# Fitting a nanobody to a doublecortin domain-containing protein

A surface that mixes lysines with leucines and aromatic rings poses a chemical problem: a binder must cover the greasy patches without leaving charged groups cut off from water and unpaired. Our target, a eukaryotic doublecortin domain-containing protein, presents such a surface to a nanobody, whose three variable loops (CDR1 to CDR3) rise from a conserved framework.

Target sequence: MTCAPKKCGPGGPQIFKTGTEQPPACYFWNIGEKNCDAVKVLIKPSLFRKWDQLLTHLAKSCDGCGSGVRALYSPQGKQYKDLSELTNGLDVVVVPTGCMFEKKKLPVKLSSKLGLPSDY

Starting nanobody: EVQLVESGGGLVQAGGSLRLSCAASGFTISNYEMDWYRQAPGKQRVVVASINSGGVPLYSNSVKGRFTISRDNAKNTVYLQMNSLKPEDTAVYYCAAEDEGIVSQYDAFWGQGTQVTVSS

Co-folded model of the target and the binder:
């Protein structure tokens, strides 16, 4: 019971809730993996200063992206090219090297989430 | 109940090294992104290193090549190896755990911090 929230002074143990200072959270879906789950990435400005840093991170973090990430797209087919375009809550399609963006062949869980038509 | 406890800070000469530890209790870190933030006097708290649940690290430009973040999920502990320390690295260093879940809510836990002072 001593776990009732107590002040520990500035910088003490804390639990943050929605509505405090937070970086954008974006959800990345590998188009090369039909049945993939999203990979959540918090876009912290001090860690992601250049676009290529994000692509390199995704190549290491997303299953099936080891050959590299060629491009990032909205599910509707807009190519993202700048970190400022990545706002909180976005679903972003990851296109690995050797793949192409195909709006009708998004990962199944993504097209189902968004209610989008699919050739799968 | 949930705690992050940093240790390993201290006074060190420029060019020296320190290793910080962050021990977690009350939860398991395996599904969390683990971060090190720092706050220099009069400055905002900024993230300098993170490591996701898959073990993929990220660094700010100010520390890349000098600091190494690592995690040991079996010991429920995160580390920051700080080499080639500079007076500009003087700050309170905080460990944070940030939920990587798919839920839309953002939760984070913070430690109380450990002081690092780098003398010229």
């Amino acid at each position: 019971m001593t776990c009732a929230p107590k002040k520990c002074g500035p910088g003490g143990p804390q639990i943050f809730k929605t509505g405090t200072e937070q970086p954008p959270a974006c959800y990345f879906w590998n188009i090369g993996e039909k049945n993939c789950d999203a990979v959540k990435v918090l876009i912290k400005p001090s860690l992601f200063r250049k676009w290529d840093q994000l692509l390199t991170h995704l190549a290491k973090s997303c299953d099936g992206c080891g050959s590299g990430v060629r491009a990032l797209y909205s599910p509707q087919g807009k190519q993202y090219k700048d970190l400022s375009e990545l706002t909180n809550g976005l679903d972003v399609v990851v296109v690995p090297t050797g793949c192409m963006f195909e709006k009708k062949k998004l990962p199944v869980k993504l097209s189902s989430k968004l209610g989008l038509p699919s050739d799968y | 109940e949930v705690q992050l406890v940093e240790s390993g800070g201290g006074l060190v000469q420029a060019g020296g090294s320190l290793r910080l530890s962050c021990a977690a209790s009350g939860f398991t870190i395996s599904n969390y992104e683990m971060d090190w933030y720092r706050q220099a006097p009069g400055k905002q708290r900024v993230v300098v290193a993170s490591i996701n649940s898959g073990g993929v690290p990220l660094y700010s430009n100010s520390v890349k090549g000098r600091f190494t973040i690592s995690r040991d999920n079996a010991k429920n502990t995160v580390y920051l190896q700080m080499n080639s320390l500079k007076p500009e690295d003087t700050a309170v260093y905080y460990c944070a755990a940030e939920d990587e879940g798919i839920v839309s809510q953002y939760d984070a836990f913070w430690g109380q911090g450990t002081q690092v002072t780098v003398s010229s």

Every structure and effect on binding here comes from a computer model, not a measurement. Each mutant is compared with the parent sequence, the best nanobody so far, and its mutations are kept only if predicted binding improves.

## 1. A108L

What happens when a CDR3 alanine grows into leucine? A108L is predicted to impair binding. Ala108 forms a backbone-to-backbone hydrogen bond with the target's Phe16, whereas the mutant cannot be placed reliably. Leucine has the same backbone groups, so its bulk may be the obstacle.

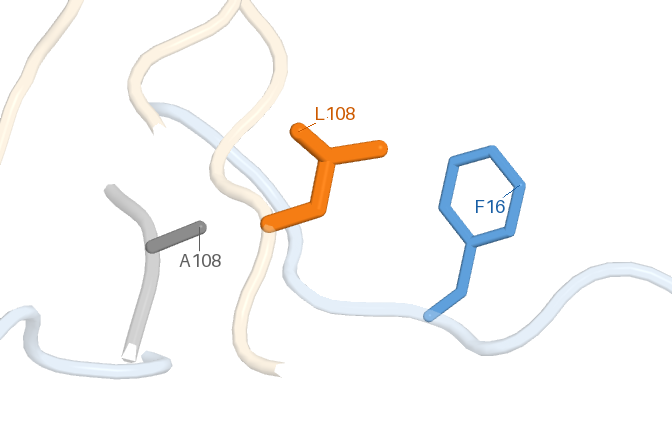
A108L beside target Phe16, with the old side chain gray, the new one orange and target residues blue. Each close-up shows one of several predicted models, with close polar atoms joined by dashes; a bond that most other predictions lack is treated as absent in the text.

## 2. Y106H

Can histidine stand in for tyrosine in CDR3? With Y106H, predicted binding is essentially unchanged. Tyr106 rests against target Gln22 and Leu42, and histidine keeps only Gln22. Elsewhere, binder Ile102 gains a backbone hydrogen bond to target Tyr27, while binder Gln112 leaves target Pro13. These changes may balance out.

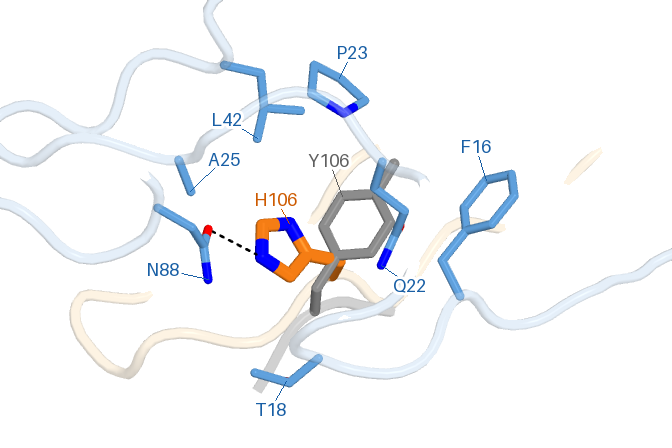
Y106H among target residues including Phe16, Gln22 and Leu42.

## 3. V56K

How does lysine fare in place of a CDR2 valine? V56K is expected to reduce affinity sharply. Val56 lies against target His57 and Lys60, and the mutant has no dependable binding arrangement. A long, positive side chain probably fits poorly beside another lysine.

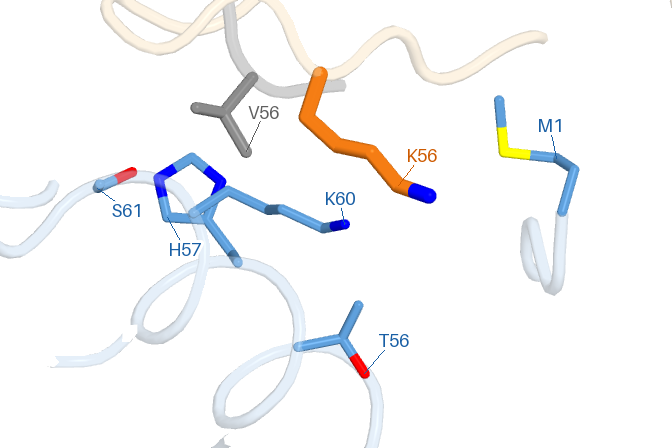
V56K near target Thr56, His57, Lys60 and Ser61.

## 4. D107N

What if a CDR3 aspartate loses its charge but keeps its shape? D107N is predicted to improve binding and enters the parent sequence. Asp107 only grazes target Lys17, asparagine finds no consistent partner, and binder Gln112 loses contact with target Pro13. These contacts do not explain the gain.

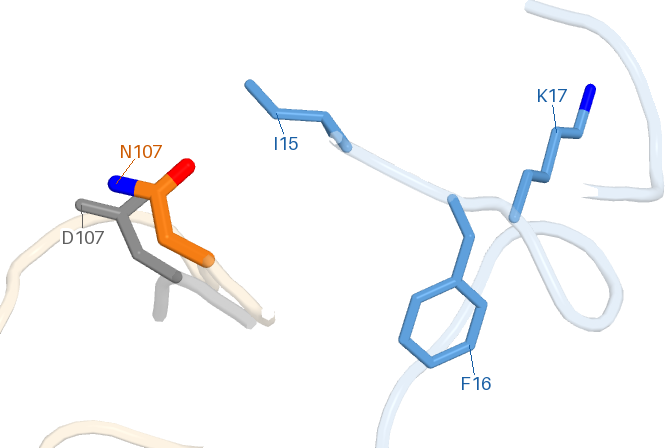
D107N alongside target Ile15, Phe16 and Lys17.

## 5. G101K

What does lysine do in place of the CDR3 glycine? The G101K mutant is predicted to bind more weakly. Gly101 brushes target Lys40, while the new lysine makes no lasting contact. Charge repulsion or reduced flexibility could contribute, but the contacts leave the cause open.

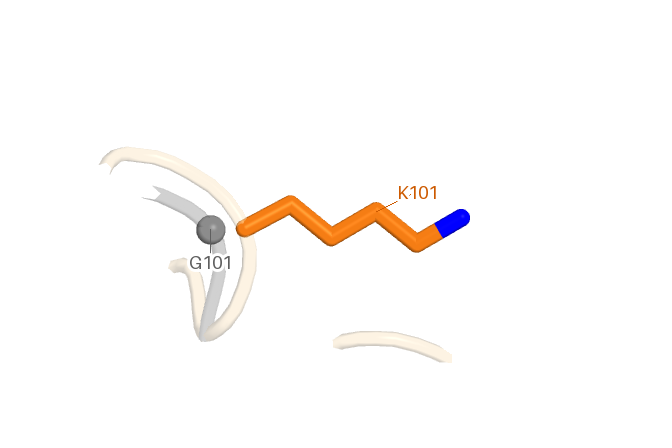
G101K, with no target residue close enough to be drawn.

## 6. E33Q+S50A+E100N

What follows from mutating CDR1, CDR2 and CDR3 together? E33Q+S50A+E100N greatly reduces predicted binding. In the parent sequence, Glu33 forms a salt bridge with target Lys44, while Ser50 and Glu100 lightly touch target Leu47 and Lys40, respectively. The mutant yields no convincing complex. Removing negative charges near lysines may matter, but no single mutation can be blamed.

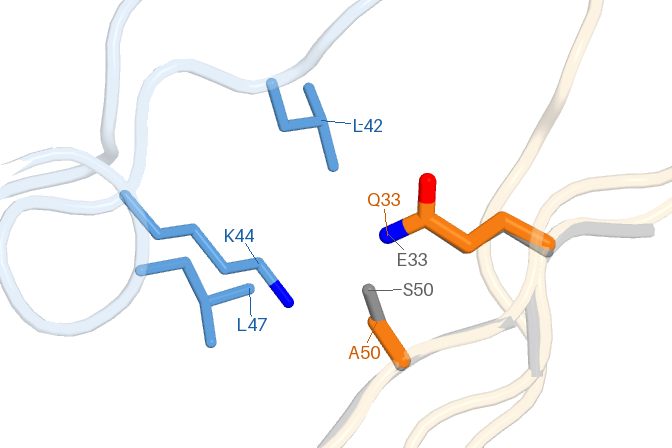
E33Q+S50A with target Leu42, Lys44 and Leu47.

## 7. V56H

How does histidine compare with valine at CDR2 position 56? V56H is expected to hurt badly. Valine's fit against target His57 and Lys60 gives way to an uncertain placement of the nanobody. Histidine and lysine are both larger and more polar than valine, suggesting a preference for something compact and nonpolar.

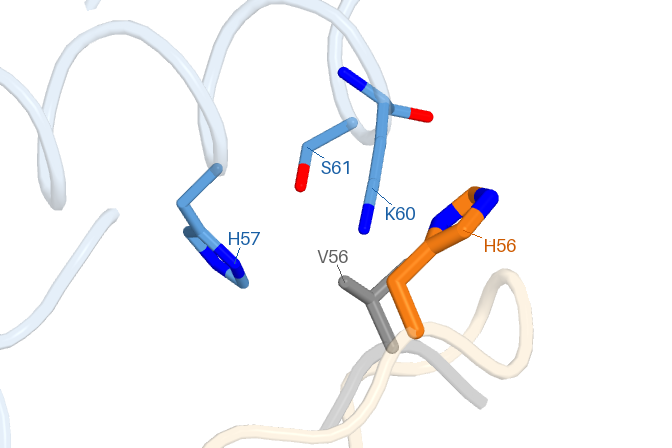
V56H near target His57, Lys60 and Ser61.

## 8. V103I

Does an extra carbon matter at CDR3 position 103? V103I leaves predicted binding about the same. Val103 skims target Tyr27 and Lys40, whereas isoleucine makes a backbone hydrogen bond to Tyr27. Binder Asn61 also gains a hydrogen bond to target Arg49. New hydrogen bonds need not pay, perhaps because they replace bonds to water.

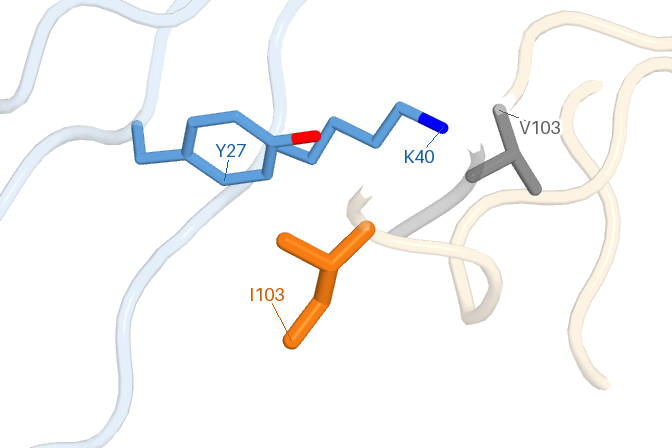
V103I beside target Tyr27 and Lys40.

## 9. G101P

What if the flexible CDR3 glycine becomes a rigid proline? Predicted binding is reduced by G101P. Where glycine hardly reaches target Lys40, proline meets target Gln22, Ala25 and Leu42, and binder Glu100 settles against that lysine. The nanobody also shifts, so the added contacts may come at the expense of overall fit.

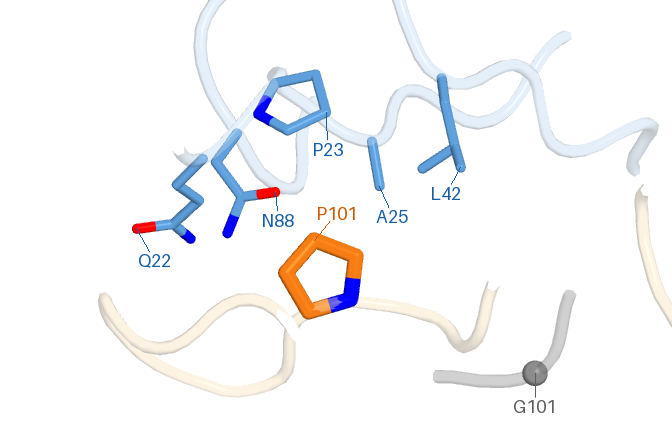
G101P near target Gln22, Ala25 and Leu42, with the old binder laid onto the new pose.

## 10. N52D

How does a negative charge fare at CDR2 position 52? N52D is predicted to impair binding severely. Asn52 hydrogen-bonds to target Ser61, and the mutant cannot be positioned with confidence. Asparagine's side chain can donate a hydrogen bond while aspartate's can only accept, which may be the difference.

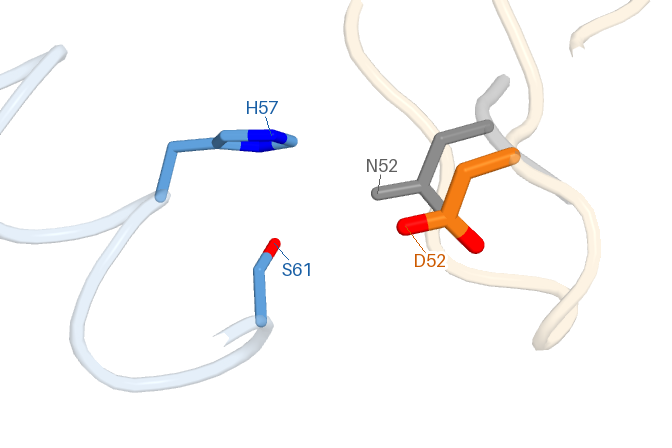
N52D beside target His57 and Ser61.

## 11. E33L+E100D+V103Y

What comes of combining a leucine in CDR1 with a shorter acid and a tyrosine in CDR3? E33L+E100D+V103Y is expected to enhance affinity, and this mutant becomes the parent sequence.

Position 33 trades its salt bridge with target Lys44 for nonpolar contact with target Leu42. Asp100 grazes target Lys40 as glutamate does, and position 103 moves its faint contact from target Tyr27 and Lys40 to target Asp37. The binder's Tyr37 now hydrogen-bonds to target Lys44, possibly offsetting the lost bridge, while binder Ile102 and Phe109 gain contact with target Ala38 and Ile15, respectively. The credit cannot be divided among the mutations.

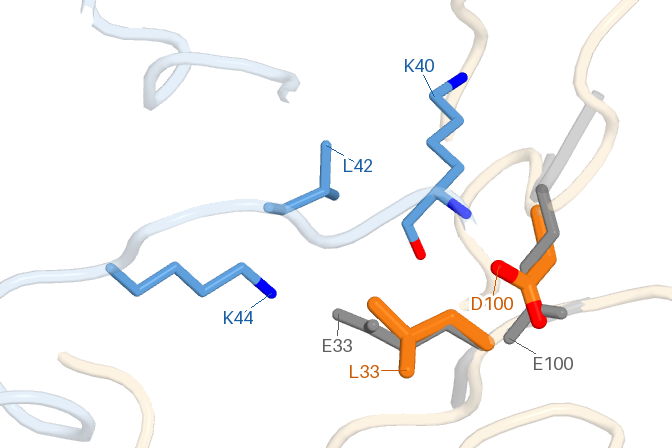
E33L+E100D with target Lys40, Leu42 and Lys44.

## 12. F109Y

Does adding a hydroxyl to the CDR3 phenylalanine matter? F109Y makes little difference to predicted binding. Phe109 leans on target Ile15, whereas tyrosine only skims target Gln14, Ile15 and Phe16. Binder Tyr106 gains contact with target Pro23, which may compensate.

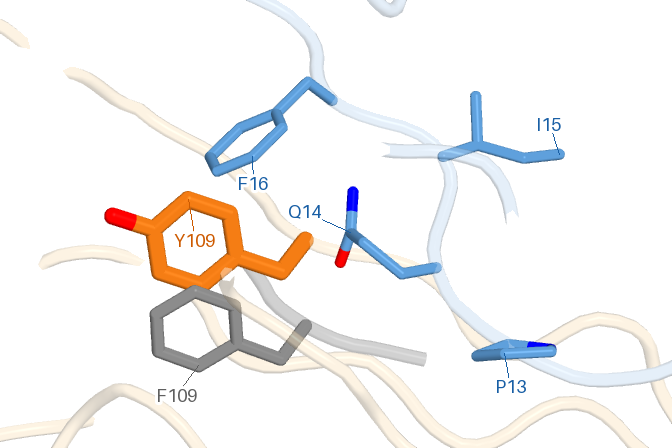
F109Y along target Pro13, Gln14, Ile15 and Phe16.

## 13. N107Y

What does an aromatic ring do at CDR3 position 107? The N107Y mutant is predicted to bind much more weakly. In the current parent sequence, Asn107 sits against target Ile15. Tyrosine reaches target Pro5 instead, and binder Ile102 loses target Ala38, suggesting that the larger residue disturbs the loop.

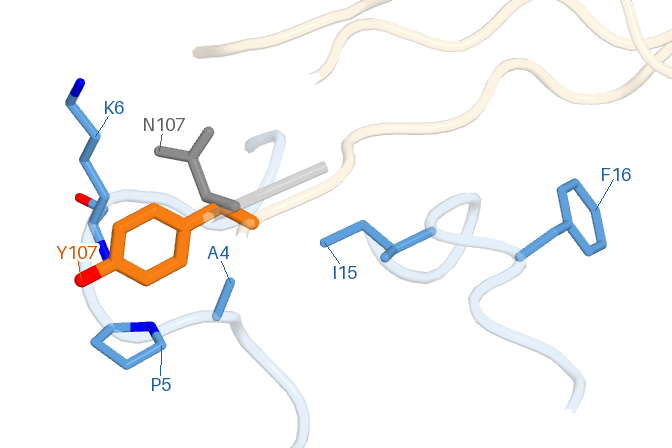
N107Y among target residues including Pro5, Ile15 and Phe16.

## 14. E98A

What happens when Glu98 in CDR3 is trimmed to alanine? E98A is expected to reduce affinity greatly. The glutamate lies across target Leu42 and forms a salt bridge with target Lys44, and without it no reliable complex emerges. Alanine lacks both the reach and the charge, and either loss could contribute.

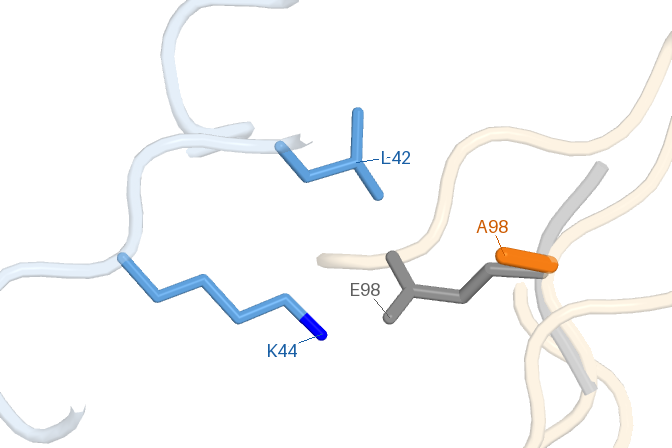
E98A near target Leu42 and Lys44, with the mutant laid onto the earlier design's pose.

## 15. Y106D

How does an acid compare with tyrosine at CDR3 position 106? Y106D is expected to hurt. Tyr106 now rests on target Phe16 and Gln22, and aspartate exchanges those contacts for a salt bridge with target Lys40. The charge pair apparently does not repay the lost ring.

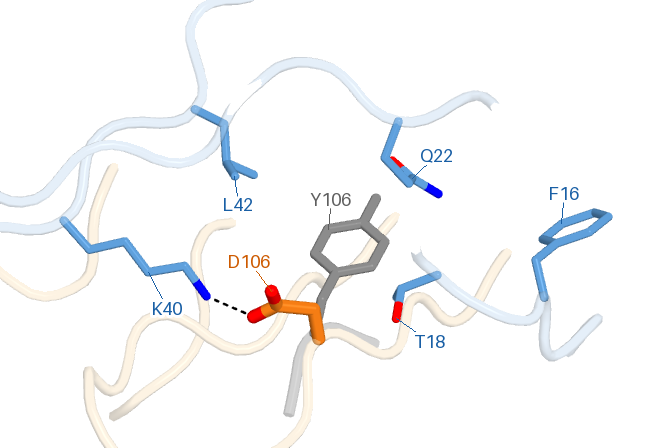
Y106D among target residues including Phe16, Gln22 and Lys40.

## 16. Y106L

What about leucine at the same position? Predicted binding falls steeply with Y106L. Leucine loses target Phe16 and Gln22 without finding a stable partner, the nanobody moves, and binder Phe109 parts from target Ile15. Since histidine is tolerated in an earlier parent sequence, a flat ring seems more important here than greasiness.

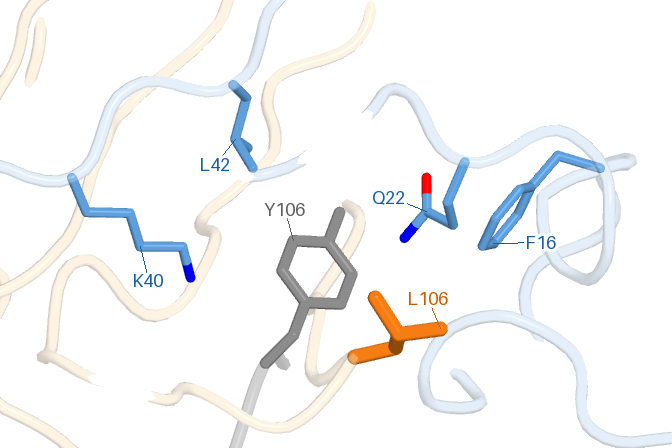
Y106L with target Phe16, Gln22, Lys40 and Leu42.

## 17. L33F

What if the leucine in CDR1 becomes phenylalanine? The L33F mutant is predicted to bind more tightly and becomes the parent sequence. Leu33 contacts target Leu42, and the ring extends this to target Lys40, plausibly along the lysine's nonpolar stem. Binder Tyr103 also gains packing and a backbone hydrogen bond with target Tyr27, plus a hydrogen bond to target Asp91, so some benefit may be indirect.

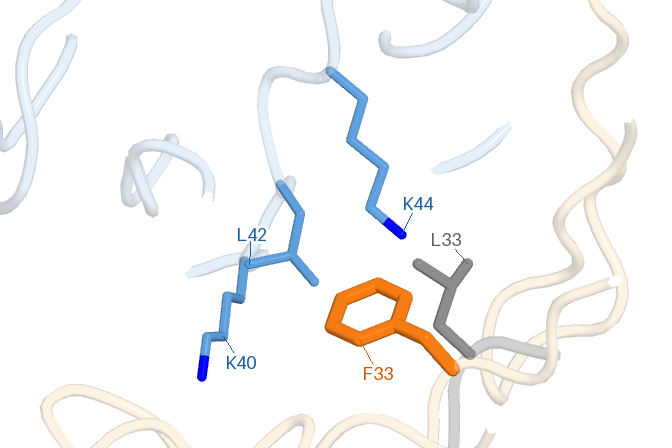
L33F beside target Lys40, Leu42 and Lys44.

## 18. G101K

How does lysine at CDR3 position 101 fare in this parent sequence? This time G101K leaves predicted binding roughly unchanged. Glycine and lysine both make a backbone hydrogen bond to target Lys40. That bond, absent from the earlier comparison, may hold the loop in place with either residue.

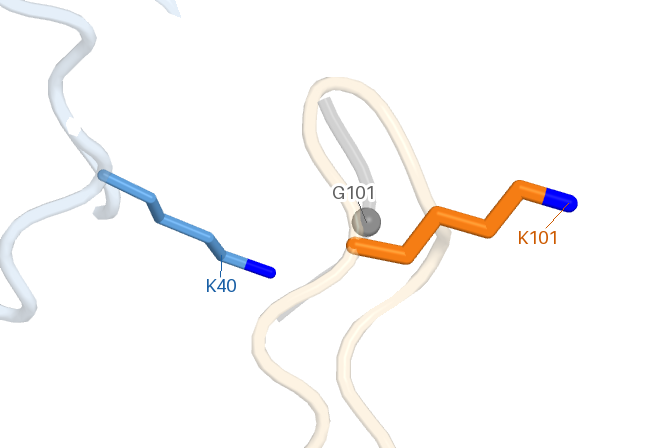
G101K beside target Lys40.

## 19. S104P

What does proline do in place of the CDR3 serine? S104P is predicted to impair binding heavily. Ser104 only brushes target Tyr27 and Lys40, and proline keeps no regular contact. Its neighbors also let go: Gly101 and Tyr103 lose their backbone hydrogen bonds to target Lys40 and Tyr27, respectively, and Ile102 leaves that same tyrosine. Proline's constrained backbone probably reshapes the loop.

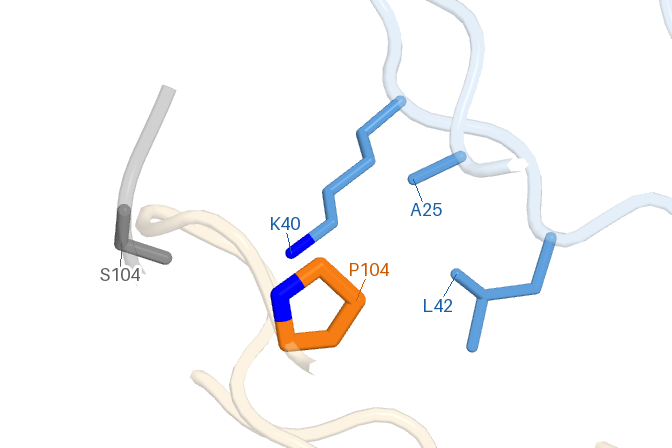
S104P near target Ala25, Lys40 and Leu42, with the old binder laid onto the new pose.

## What this target wants from a binder

The best design is mutant 17, which carries E33F+E100D+V103Y+D107N relative to the start. Its interface is modelled with confidence, and its predicted binding is greatly improved.

Final nanobody: EVQLVESGGGLVQAGGSLRLSCAASGFTISNYFMDWYRQAPGKQRVVVASINSGGVPLYSNSVKGRFTISRDNAKNTVYLQMNSLKPEDTAVYYCAAEDDGIYSQYNAFWGQGTQVTVSS

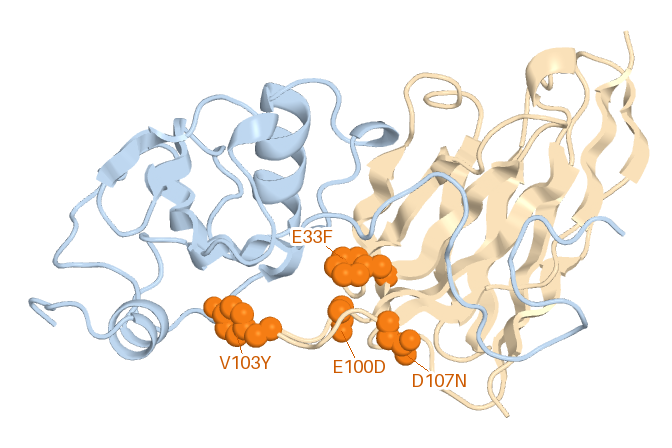
The whole final complex, with the target pale blue, the binder pale orange and side chains that differ from the start as orange spheres.

The predictions favor polar partners for target Lys44, supplied by binder Asp35, Tyr37 and Glu98, next to a hydrophobic residue at position 33, where phenylalanine covers target Lys40 and Leu42. In CDR2 they favor a neutral amide at 52 for target Ser61 and a compact valine at 56 against target His57 and Lys60.

In CDR3 they favor an aromatic ring at 106, asparagine over aspartate or tyrosine at 107, and a backbone able to hydrogen-bond with target Lys40 and Tyr27. Binder Leu58 and Trp110, neither tested here, add nonpolar contact around target Phe48 and Phe16, respectively.

The same predictions argue against larger polar residues at 56, aspartate at 52 or 106, leucine at 106 or 108, trimming Glu98, and proline at 101 or 104. Although the site is rich in lysines, they favor negative charge only in particular places.